The target was an archaeal hydrogenase, possibly a single domain of it: MCIAAPAKIVEINDNIATCDFGGVKQEAKLDLVEADIGSYVLIHSGYAIEVLTEEAAKESLNAWNELLEELENE

The starting antibody Fv, with heavy (HC) and light (LC) chains each numbered sequentially, was: VH: QVQLVQSGAEVKKPGASVKVSCKASGYTSIFVLINWMRQAPGQGLEWMGWIATFNRKIKYADKFQGRVTFTLDTSISTAYMELSRLRSDDTAVYYCARMELDHQYLDYWGQGTLVTVSS VL: DVVMTQSPLSLPVTLGQPASISCRSSQSLLDINGDILLHWYLQKPGQSPQLLIYKASNRASGVPDRFSGSGSGTDFTLKISRVEAEDVGVYYCMQSVGSSYTFGQGTKLEIK

Structure prediction before any mutation:
Amino acid sequence: MCIAAPAKIVEINDNIATCDFGGVKQEAKLDLVEADIGSYVLIHSGYAIEVLTEEAAKESLNAWNELLEELENE
Amino acid sequence: QVQLVQSGAEVKKPGASVKVSCKASGYTSIFVLINWMRQAPGQGLEWMGWIATFNRKIKYADKFQGRVTFTLDTSISTAYMELSRLRSDDTAVYYCARMELDHQYLDYWGQGTLVTVSS
Amino acid sequence: DVVMTQSPLSLPVTLGQPASISCRSSQSLLDINGDILLHWYLQKPGQSPQLLIYKASNRASGVPDRFSGSGSGTDFTLKISRVEAEDVGVYYCMQSVGSSYTFGQGTKLEIK
Repeated sequence: MCIAAPAKIVEINDNIATCDFGGVKQEAKLDLVEADIGSYVLIHSGYAIEVLTEEAAKESLNAWNELLEELENE
Repeated sequence: QVQLVQSGAEVKKPGASVKVSCKASGYTSIFVLINWMRQAPGQGLEWMGWIATFNRKIKYADKFQGRVTFTLDTSISTAYMELSRLRSDDTAVYYCARMELDHQYLDYWGQGTLVTVSS
Repeated sequence: DVVMTQSPLSLPVTLGQPASISCRSSQSLLDINGDILLHWYLQKPGQSPQLLIYKASNRASGVPDRFSGSGSGTDFTLKISRVEAEDVGVYYCMQSVGSSYTFGQGTKLEIK
């Protein structure tokens, strides 16, 4: 099951962000968005394509966690 | 069958503005950059910038910053390039071309629009 | 800005003979996905440019196999193994690694 989840920007160098999703780091180009360290982004083809509000990001992550909990309790 | 069809040739006087259209058809991806280039007579290709179709983010080449504006009308799948305060050395063929974000190369080009600036 | 330098700028070639065009960039064209974002375009007389080679070495659809691209880092080469009359035109390299894109100056290939 593939659920898109936001990644959090933890470092920026030369307009390339290092993003964290559940401890997994990946890089994203920031050419297509306005984002800072601490922002949550959706990544497509090595680009950040959308910046989520903290509230939207928490809602997305909560939906993922609820799904995981449901699968565990069955 | 992706096609990019541009508006027709224009003749302008110095100081005027020109707006060139680029209509895309035959494509469904939304992660696209529409690029604009120009080519003066007998000269090479010069990149002017791009606009992202999905969020309207724009990058202008430094040379054109302040004179060029890119816009979109997504209801008719059309990108526009407007160049203001025209000079005789703005006489060129203007091209639009498409870049899919997954590909990162210009795969389809419009037919070109000749803009002639003469006093 | 990444500077793209082509050589030669004029390339007269005898029909049926090989041709080689060099493109050099002022910085690496390797992106974070491991792709080499160097592309070659051909503009035939009176036509729009058309994609010839993408990501250094991949032929675009419909491009004959006498065209090949190679190189990495900052040095790239386009080769035509046997030039045909239809190959006349101006060849451009182009980088898309940065947010600002650049073309080489162009190499005009002519049959002598």

All structures and effects on binding were computed, and none was measured by experiment.

## Round 1: HC Lys57 and LC Tyr101

HC p.Lys57Thr replaced a lysine that lay against target Leu32 and formed a salt bridge with target Glu34, while LC p.Tyr101Asp changed a residue with no steady target contact. Think of the pair as neutral for predicted binding. The starting design remained the reference, the design to build on and compare against.

HC Thr57 still touched target Leu32 and hydrogen-bonded to its backbone, perhaps offsetting the lost salt bridge. LC Asp101 found no partner, and LC Ser99 left target Asp31.

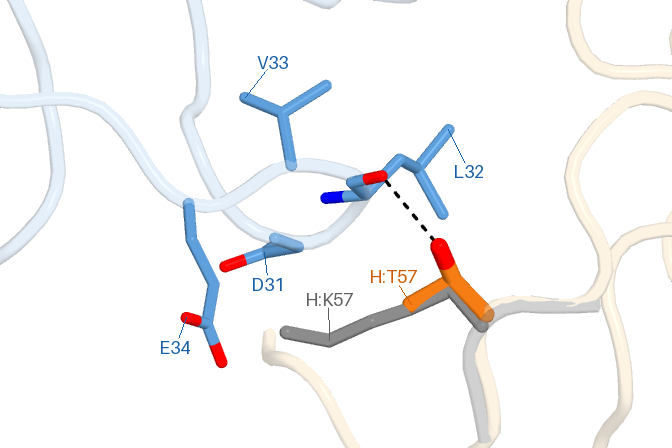
HC p.Lys57Thr is shown with the old side chain gray, the new one orange, and target Asp31, Leu32, Val33 and Glu34 blue. Throughout, dashed lines are the polar contacts of just the one model drawn; the description keeps to bonds found in a majority of the models.

## Round 2: LC Leu37 and Ser99

LC p.Leu37Tyr and p.Ser99Thr altered a leucine that grazed target Lys29 and a serine resting on target Asp31. As I read the prediction, this was a loss for binding, and both were dropped.

The variant could not be placed confidently on the target. Either larger side chain may have crowded the interface, but there were no reliable contacts to check.

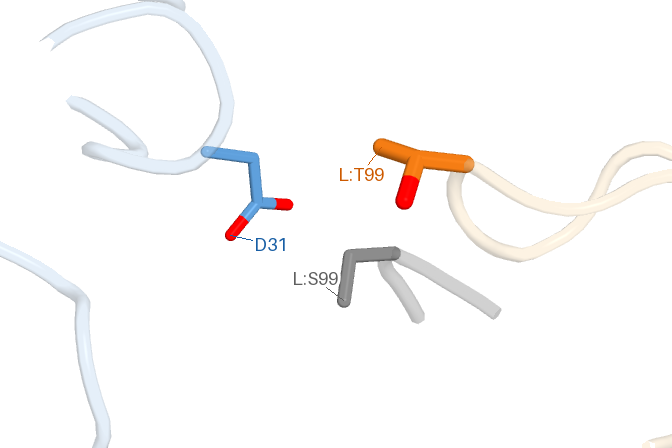
LC p.Ser99Thr is shown beside target Asp31.

## Round 3: LC Ile32

LC p.Ile32Val shortened a CDR-L1 side chain that touched target Ile16, Glu27, Ala28 and Lys29. Compared with the reference, the variant showed essentially no change in predicted affinity, so isoleucine stayed.

Valine retained only target Ile16 and Glu27. Its similar branched, nonpolar shape apparently sufficed.

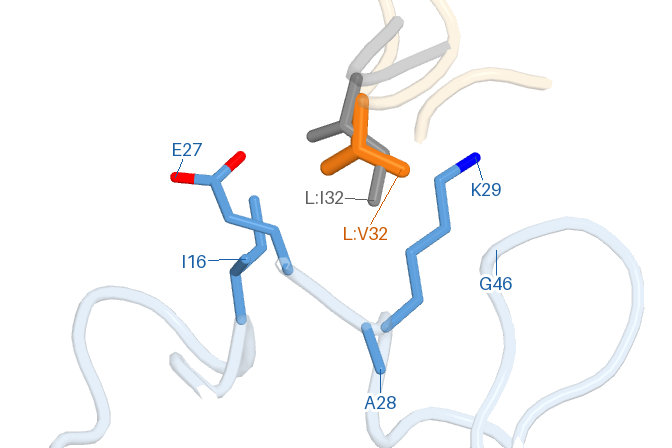
LC p.Ile32Val is shown among target Ile16, Glu27, Ala28, Lys29 and Gly46.

## Round 4: HC Phe31

HC p.Phe31Leu removed a CDR-H1 ring that leaned on target His44 and Ile49. The computed call was that binding went up, and this variant became the reference.

Leucine kept target His44 but lost Ile49, while HC Asp102 now also settled against that histidine. The smaller side chain may have let the neighboring loops fit around it more comfortably.

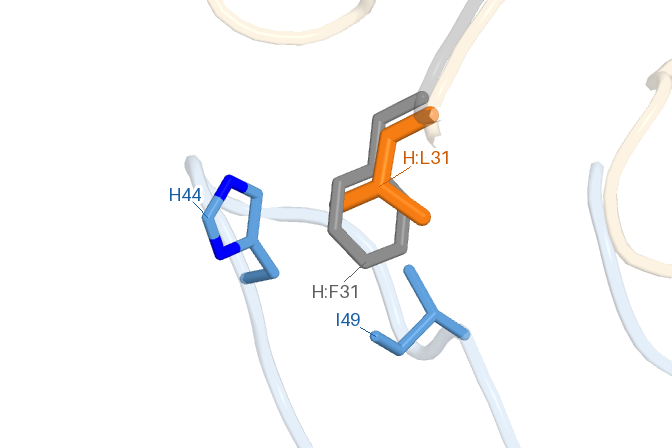
HC p.Phe31Leu is shown with target His44 and Ile49.

## Round 5: LC Ile32 and Ser99

LC p.Ile32Val returned alongside LC p.Ser99Ala. In this reference, the isoleucine touched target Glu27, Ala28, Lys29 and Gly46, and the serine touched target Asp31. Think of this combination as neutral for modelled binding; it was not kept.

Valine met target Ile16, Glu27 and Gly46, and alanine stayed on target Asp31, suggesting that the serine hydroxyl was dispensable.

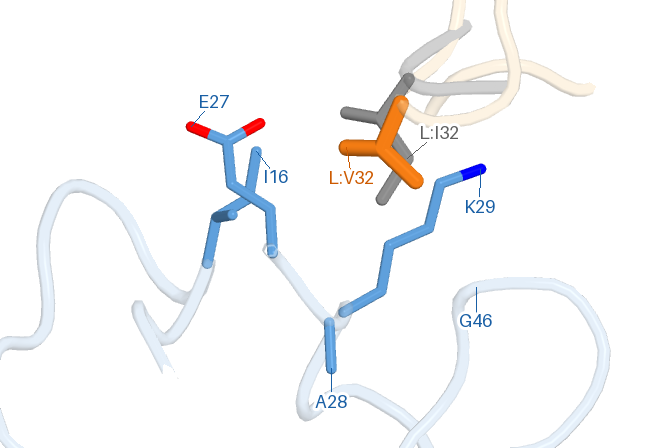
LC p.Ile32Val is shown against target Ile16, Glu27, Ala28, Lys29 and Gly46.

## Round 6: HC Gln104

HC p.Gln104Tyr replaced a CDR-H3 glutamine that lay against target Tyr47 and hydrogen-bonded to it. To my eye, this was a predicted loss for binding, so glutamine stayed.

No reliable arrangement of the complex emerged. A rigid aromatic ring may have been too bulky for the space occupied by the flexible glutamine.

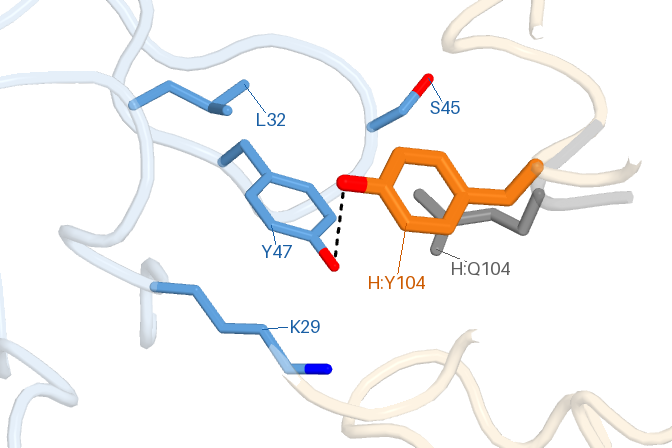
HC p.Gln104Tyr is shown with target Lys29, Leu32, Ser45 and Tyr47.

## Round 7: LC Asn33 and Gly98

LC p.Asn33Leu replaced an asparagine hydrogen-bonded to the backbone of target Ser45, and LC p.Gly98Ala changed a glycine without lasting target contact. Relative to the reference, the variant showed a gain in predicted affinity, and both substitutions were carried forward.

Leucine lay across target Ser45 and Gly46, while alanine gained no contact. Glycine leaves a loop's backbone accessible, so covering it may have been worth more than the hydrogen bond. Alanine could also have stiffened CDR-L3, and the two effects were not separated.

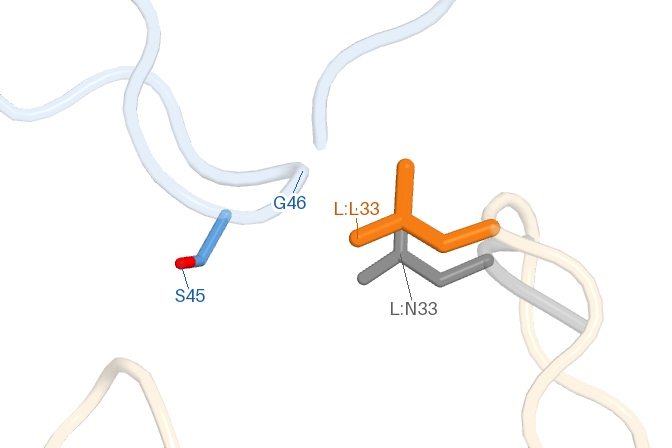
LC p.Asn33Leu is shown beside target Ser45 and Gly46.

## Round 8: HC Gln104

HC p.Gln104Asp put a shorter, acidic residue in place of the glutamine hydrogen-bonded to target Tyr47. The call here was that predicted binding stayed flat, and the reference stood.

Aspartate both hydrogen-bonded to target Tyr47 and pressed against it. Elsewhere, LC Ile32 reached target Ile16, and HC Asp102 lost its packing against target His44. A compact polar residue seemed to fit where tyrosine had not.

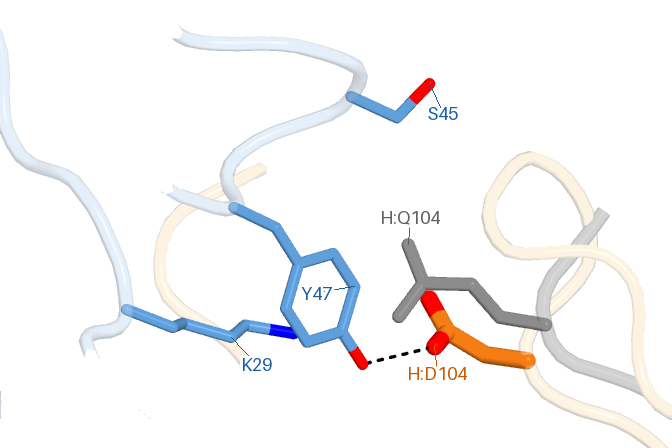
HC p.Gln104Asp is shown with target Lys29, Ser45 and Tyr47.

## Round 9: HC Trp50 and LC Ser99

HC p.Trp50Met and LC p.Ser99Lys changed residues resting on target Leu32 and Asp31, respectively. Think of these as a downgrade to predicted binding; neither was retained.

Both new side chains only brushed those partners. HC Leu33 reached target Leu32, and HC Lys59 formed a salt bridge with target Asp31, but HC Leu101 left target Leu32 and LC Ile32 left target Gly46. Losing the broad tryptophan face plausibly exposed the target leucine, although the new lysine may have shared the blame.

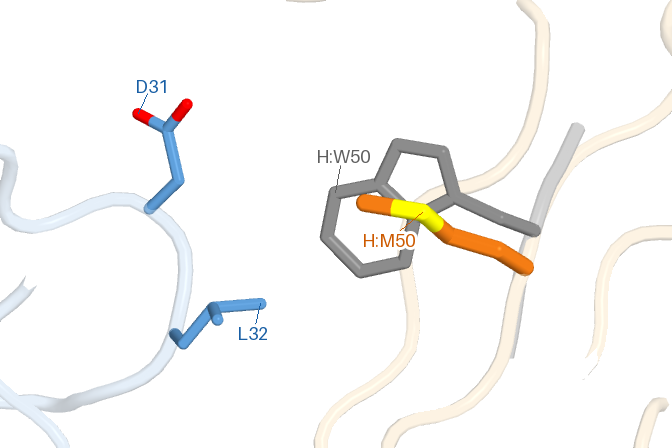
HC p.Trp50Met is shown near target Asp31 and Leu32.

## Round 10: HC Lys57 and Asp102

HC p.Lys57Met and p.Asp102Asn each removed a charge. The lysine had touched target Leu32 and paired with Glu34, while the aspartate had leaned on target His44 and hydrogen-bonded to it and Ser45. As I saw it, the result was a loss for computed binding, and the pair was discarded.

Methionine lay against target Leu32 and Val33, and asparagine scarcely reached target Ser45. HC Gln104 gained a hydrogen bond to target Lys29. Since the salt bridge had gone without evident cost in round 1, the aspartate's hydrogen bonds seemed the likelier loss, though neither substitution was tested alone.

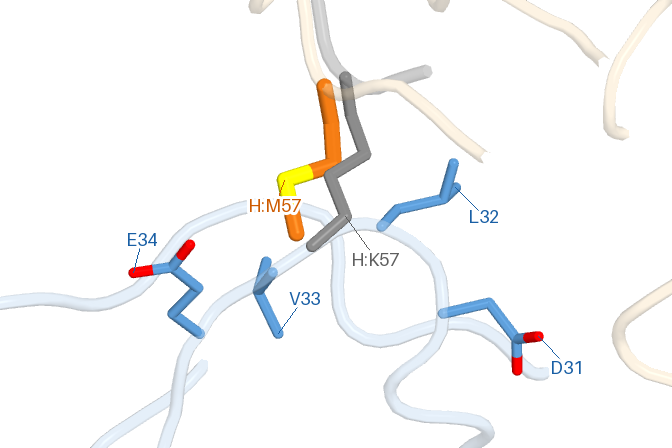
HC p.Lys57Met is shown with target Asp31, Leu32, Val33 and Glu34.

## Round 11: HC Trp50, Lys57 and Leu101

HC p.Trp50Leu, p.Lys57Met and p.Leu101Met all changed residues touching target Leu32. The lysine also paired with target Glu34, and HC Leu101 met target Tyr47. Against the reference, this binder showed a large loss of predicted affinity and was set aside.

HC Leu50 hardly reached target Leu32, HC Met57 lay along target Leu32 through Glu34 without a salt bridge, and HC Met101 kept the old contacts. HC Leu33 reached target Leu32, and HC Asn55 hydrogen-bonded to the target Ile49 backbone, while HC Asp102 lost its packing on target His44. As in round 9, aliphatic side chains seemed unable to replace tryptophan's cover, though its share remained uncertain.

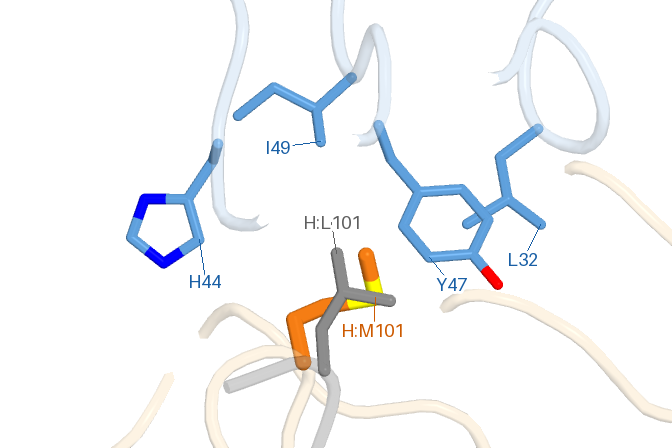
HC p.Leu101Met is shown among target Leu32, His44, Tyr47 and Ile49.

## Round 12: HC Leu31

HC p.Leu31His replaced the leucine resting on target His44. The modelled verdict was that binding held level, so leucine stayed.

Histidine hydrogen-bonded to target His44 and touched both it and Ile49, but HC Asp102 no longer packed against the target histidine. That packing had also been absent with phenylalanine, so a ring here may have gained contacts at a neighbor's expense.

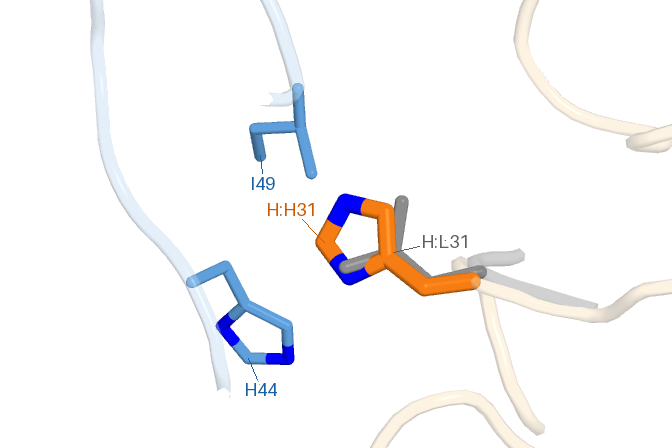
HC p.Leu31His is shown beside target His44 and Ile49.

## Round 13: LC Ile32 and Leu33

LC p.Ile32Gln and p.Leu33Pro changed adjacent CDR-L1 residues that together covered target Glu27, Ala28, Lys29, Ser45 and Gly46. Think of the pair as a severe downgrade to expected binding; the reference was unchanged.

The complex could not be modelled with confidence. Glutamine made a nonpolar contact point polar, and proline restricts the backbone, so either could have disrupted the loop's fit.

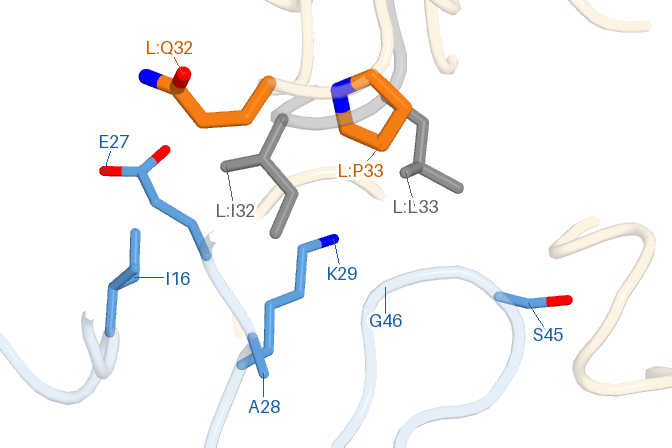
LC p.Ile32Gln and p.Leu33Pro are overlaid on the earlier design's pose, with target Ile16, Glu27, Ala28, Lys29, Ser45 and Gly46.

## Round 14: HC Ile30 and LC Ser99

HC p.Ile30Asp changed a CDR-H1 residue with no persistent target contact, and LC p.Ser99Ala changed the serine against target Asp31. I read this as a gain for predicted binding, and both entered the reference.

Aspartate found no steady partner and alanine preserved the serine's contact, so the contacts did not explain the gain. The neutral result with alanine in round 5 hinted at a role for aspartate, without isolating it.

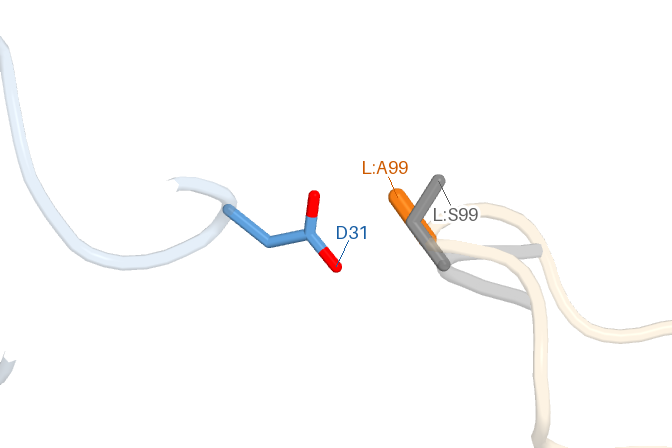
LC p.Ser99Ala is shown next to target Asp31.

## Round 15: HC Val32, HC Met99 and LC Ser96

HC p.Val32Ala, HC p.Met99Leu and LC p.Ser96Thr all changed loop residues lacking steady target contacts. Compared with the reference, the variant gained predicted affinity, and all three were kept.

Only threonine approached the target, skimming Tyr47. However, HC Leu31 reached target Ile49, LC Val97 made a backbone hydrogen bond to target Lys29, and HC Gln104 traded its target Tyr47 contacts for a hydrogen bond to the target Ser45 backbone. Together, the substitutions probably acted indirectly by reseating the loops.

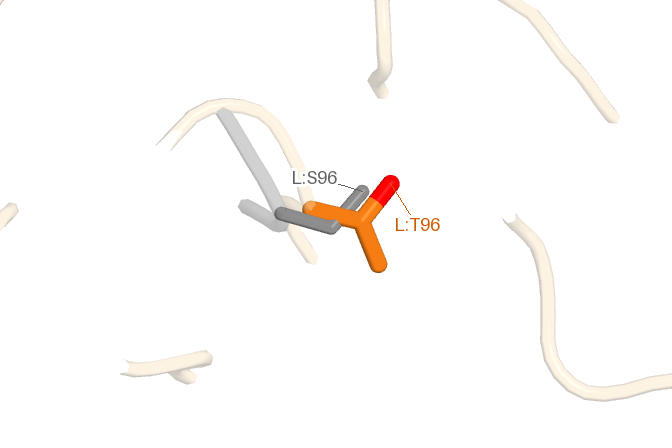
LC p.Ser96Thr is shown with no target residue near enough to be drawn.

## Round 16: LC Ile32, Val97 and Ala99

LC p.Ile32Val, p.Val97Asp and p.Ala99His came together. The isoleucine had touched target Glu27 through Lys29 and Gly46, the valine had a backbone hydrogen bond to target Lys29, and the alanine had met target Asp31. The computed call was that binding went down, and none was kept.

LC Val32 touched target Ile16, Glu27 and Gly46. Aspartate kept the backbone bond and added a salt bridge to target Lys29, while histidine stayed on target Asp31. HC Lys57 gained hydrogen bonds to the target Asp31 and Val33 backbones, as did HC Gln104 to target Tyr47. With LC Val32 tolerated earlier, the cost of burying aspartate or accommodating histidine may have outweighed these additions.

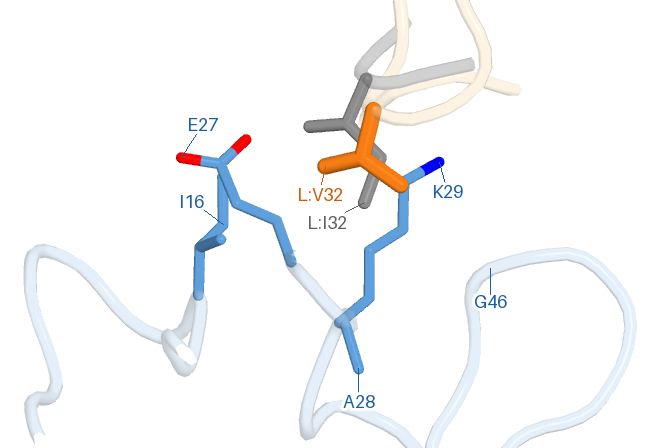
LC p.Ile32Val is shown with target Ile16, Glu27, Ala28, Lys29 and Gly46.

## Round 17: LC Val97 and Ala99

LC p.Val97Asp and p.Ala99Tyr changed the same CDR-L3 partners of target Lys29 and Asp31. Think of this as a downgrade to modelled binding; the reference stood.

Aspartate formed the salt bridge but lost the backbone bond, tyrosine rested on target Asp31, and HC Lys57 hydrogen-bonded to that target residue's backbone. A salt bridge must repay the cost of stripping water from its charges, and this one may not have. The bulky ring was an equally possible cause.

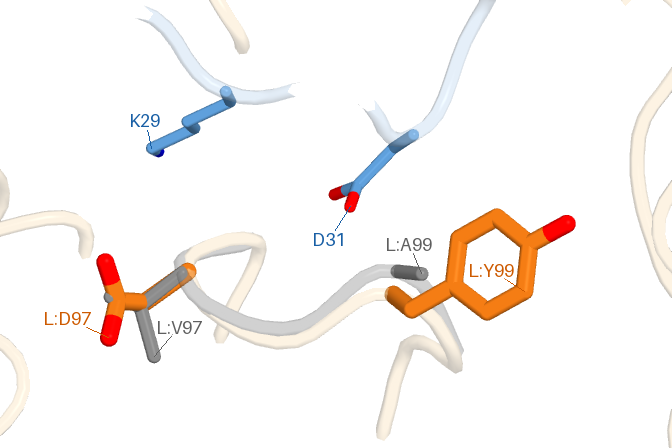
LC p.Val97Asp and p.Ala99Tyr are shown with target Lys29 and Asp31.

## What the predictions favored

The best design came from round 15: VH: QVQLVQSGAEVKKPGASVKVSCKASGYTSDLALINWMRQAPGQGLEWMGWIATFNRKIKYADKFQGRVTFTLDTSISTAYMELSRLRSDDTAVYYCARLELDHQYLDYWGQGTLVTVSS VL: DVVMTQSPLSLPVTLGQPASISCRSSQSLLDILGDILLHWYLQKPGQSPQLLIYKASNRASGVPDRFSGSGSGTDFTLKISRVEAEDVGVYYCMQTVAASYTFGQGTKLEIK

It carried HC p.Ile30Asp, p.Phe31Leu, p.Val32Ala and p.Met99Leu, with LC p.Asn33Leu, p.Ser96Thr, p.Gly98Ala and p.Ser99Ala. Its predicted binding was far better than the starting design's, with moderate confidence in the modelled interface.

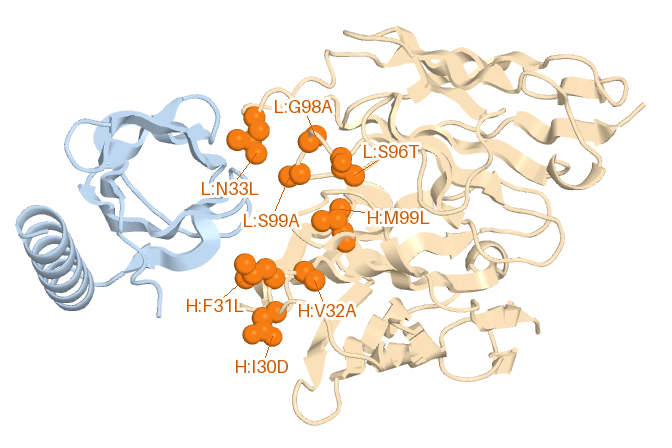
The final complex is shown with the target pale blue, the binder pale orange, and side chains differing from the start as orange spheres.

The predictions favored nonpolar cover around target Leu32, supplied by HC Trp50, Leu33, Phe54 and Leu101, with HC Asn55 bonding to its backbone. Leucine at HC 31 suited target His44 and Ile49, and was the only gain traced to a single substitution. Around target His44 through Tyr47, the models favored hydrogen bonding from HC Asp102 and a glutamine or aspartate at HC 104. On the light chain, they favored isoleucine or valine at 32, leucine at 33 and a small residue at 99. Positions outside the direct interface also merited attention.

The predictions argued against tyrosine at HC 104. They also disfavored combinations that removed HC Trp50 or Asp102, put glutamine and proline at LC 32 and 33, or enlarged LC 99, with or without an acid at LC 97. Extra salt bridges and hydrogen bonds did not guarantee better predicted binding.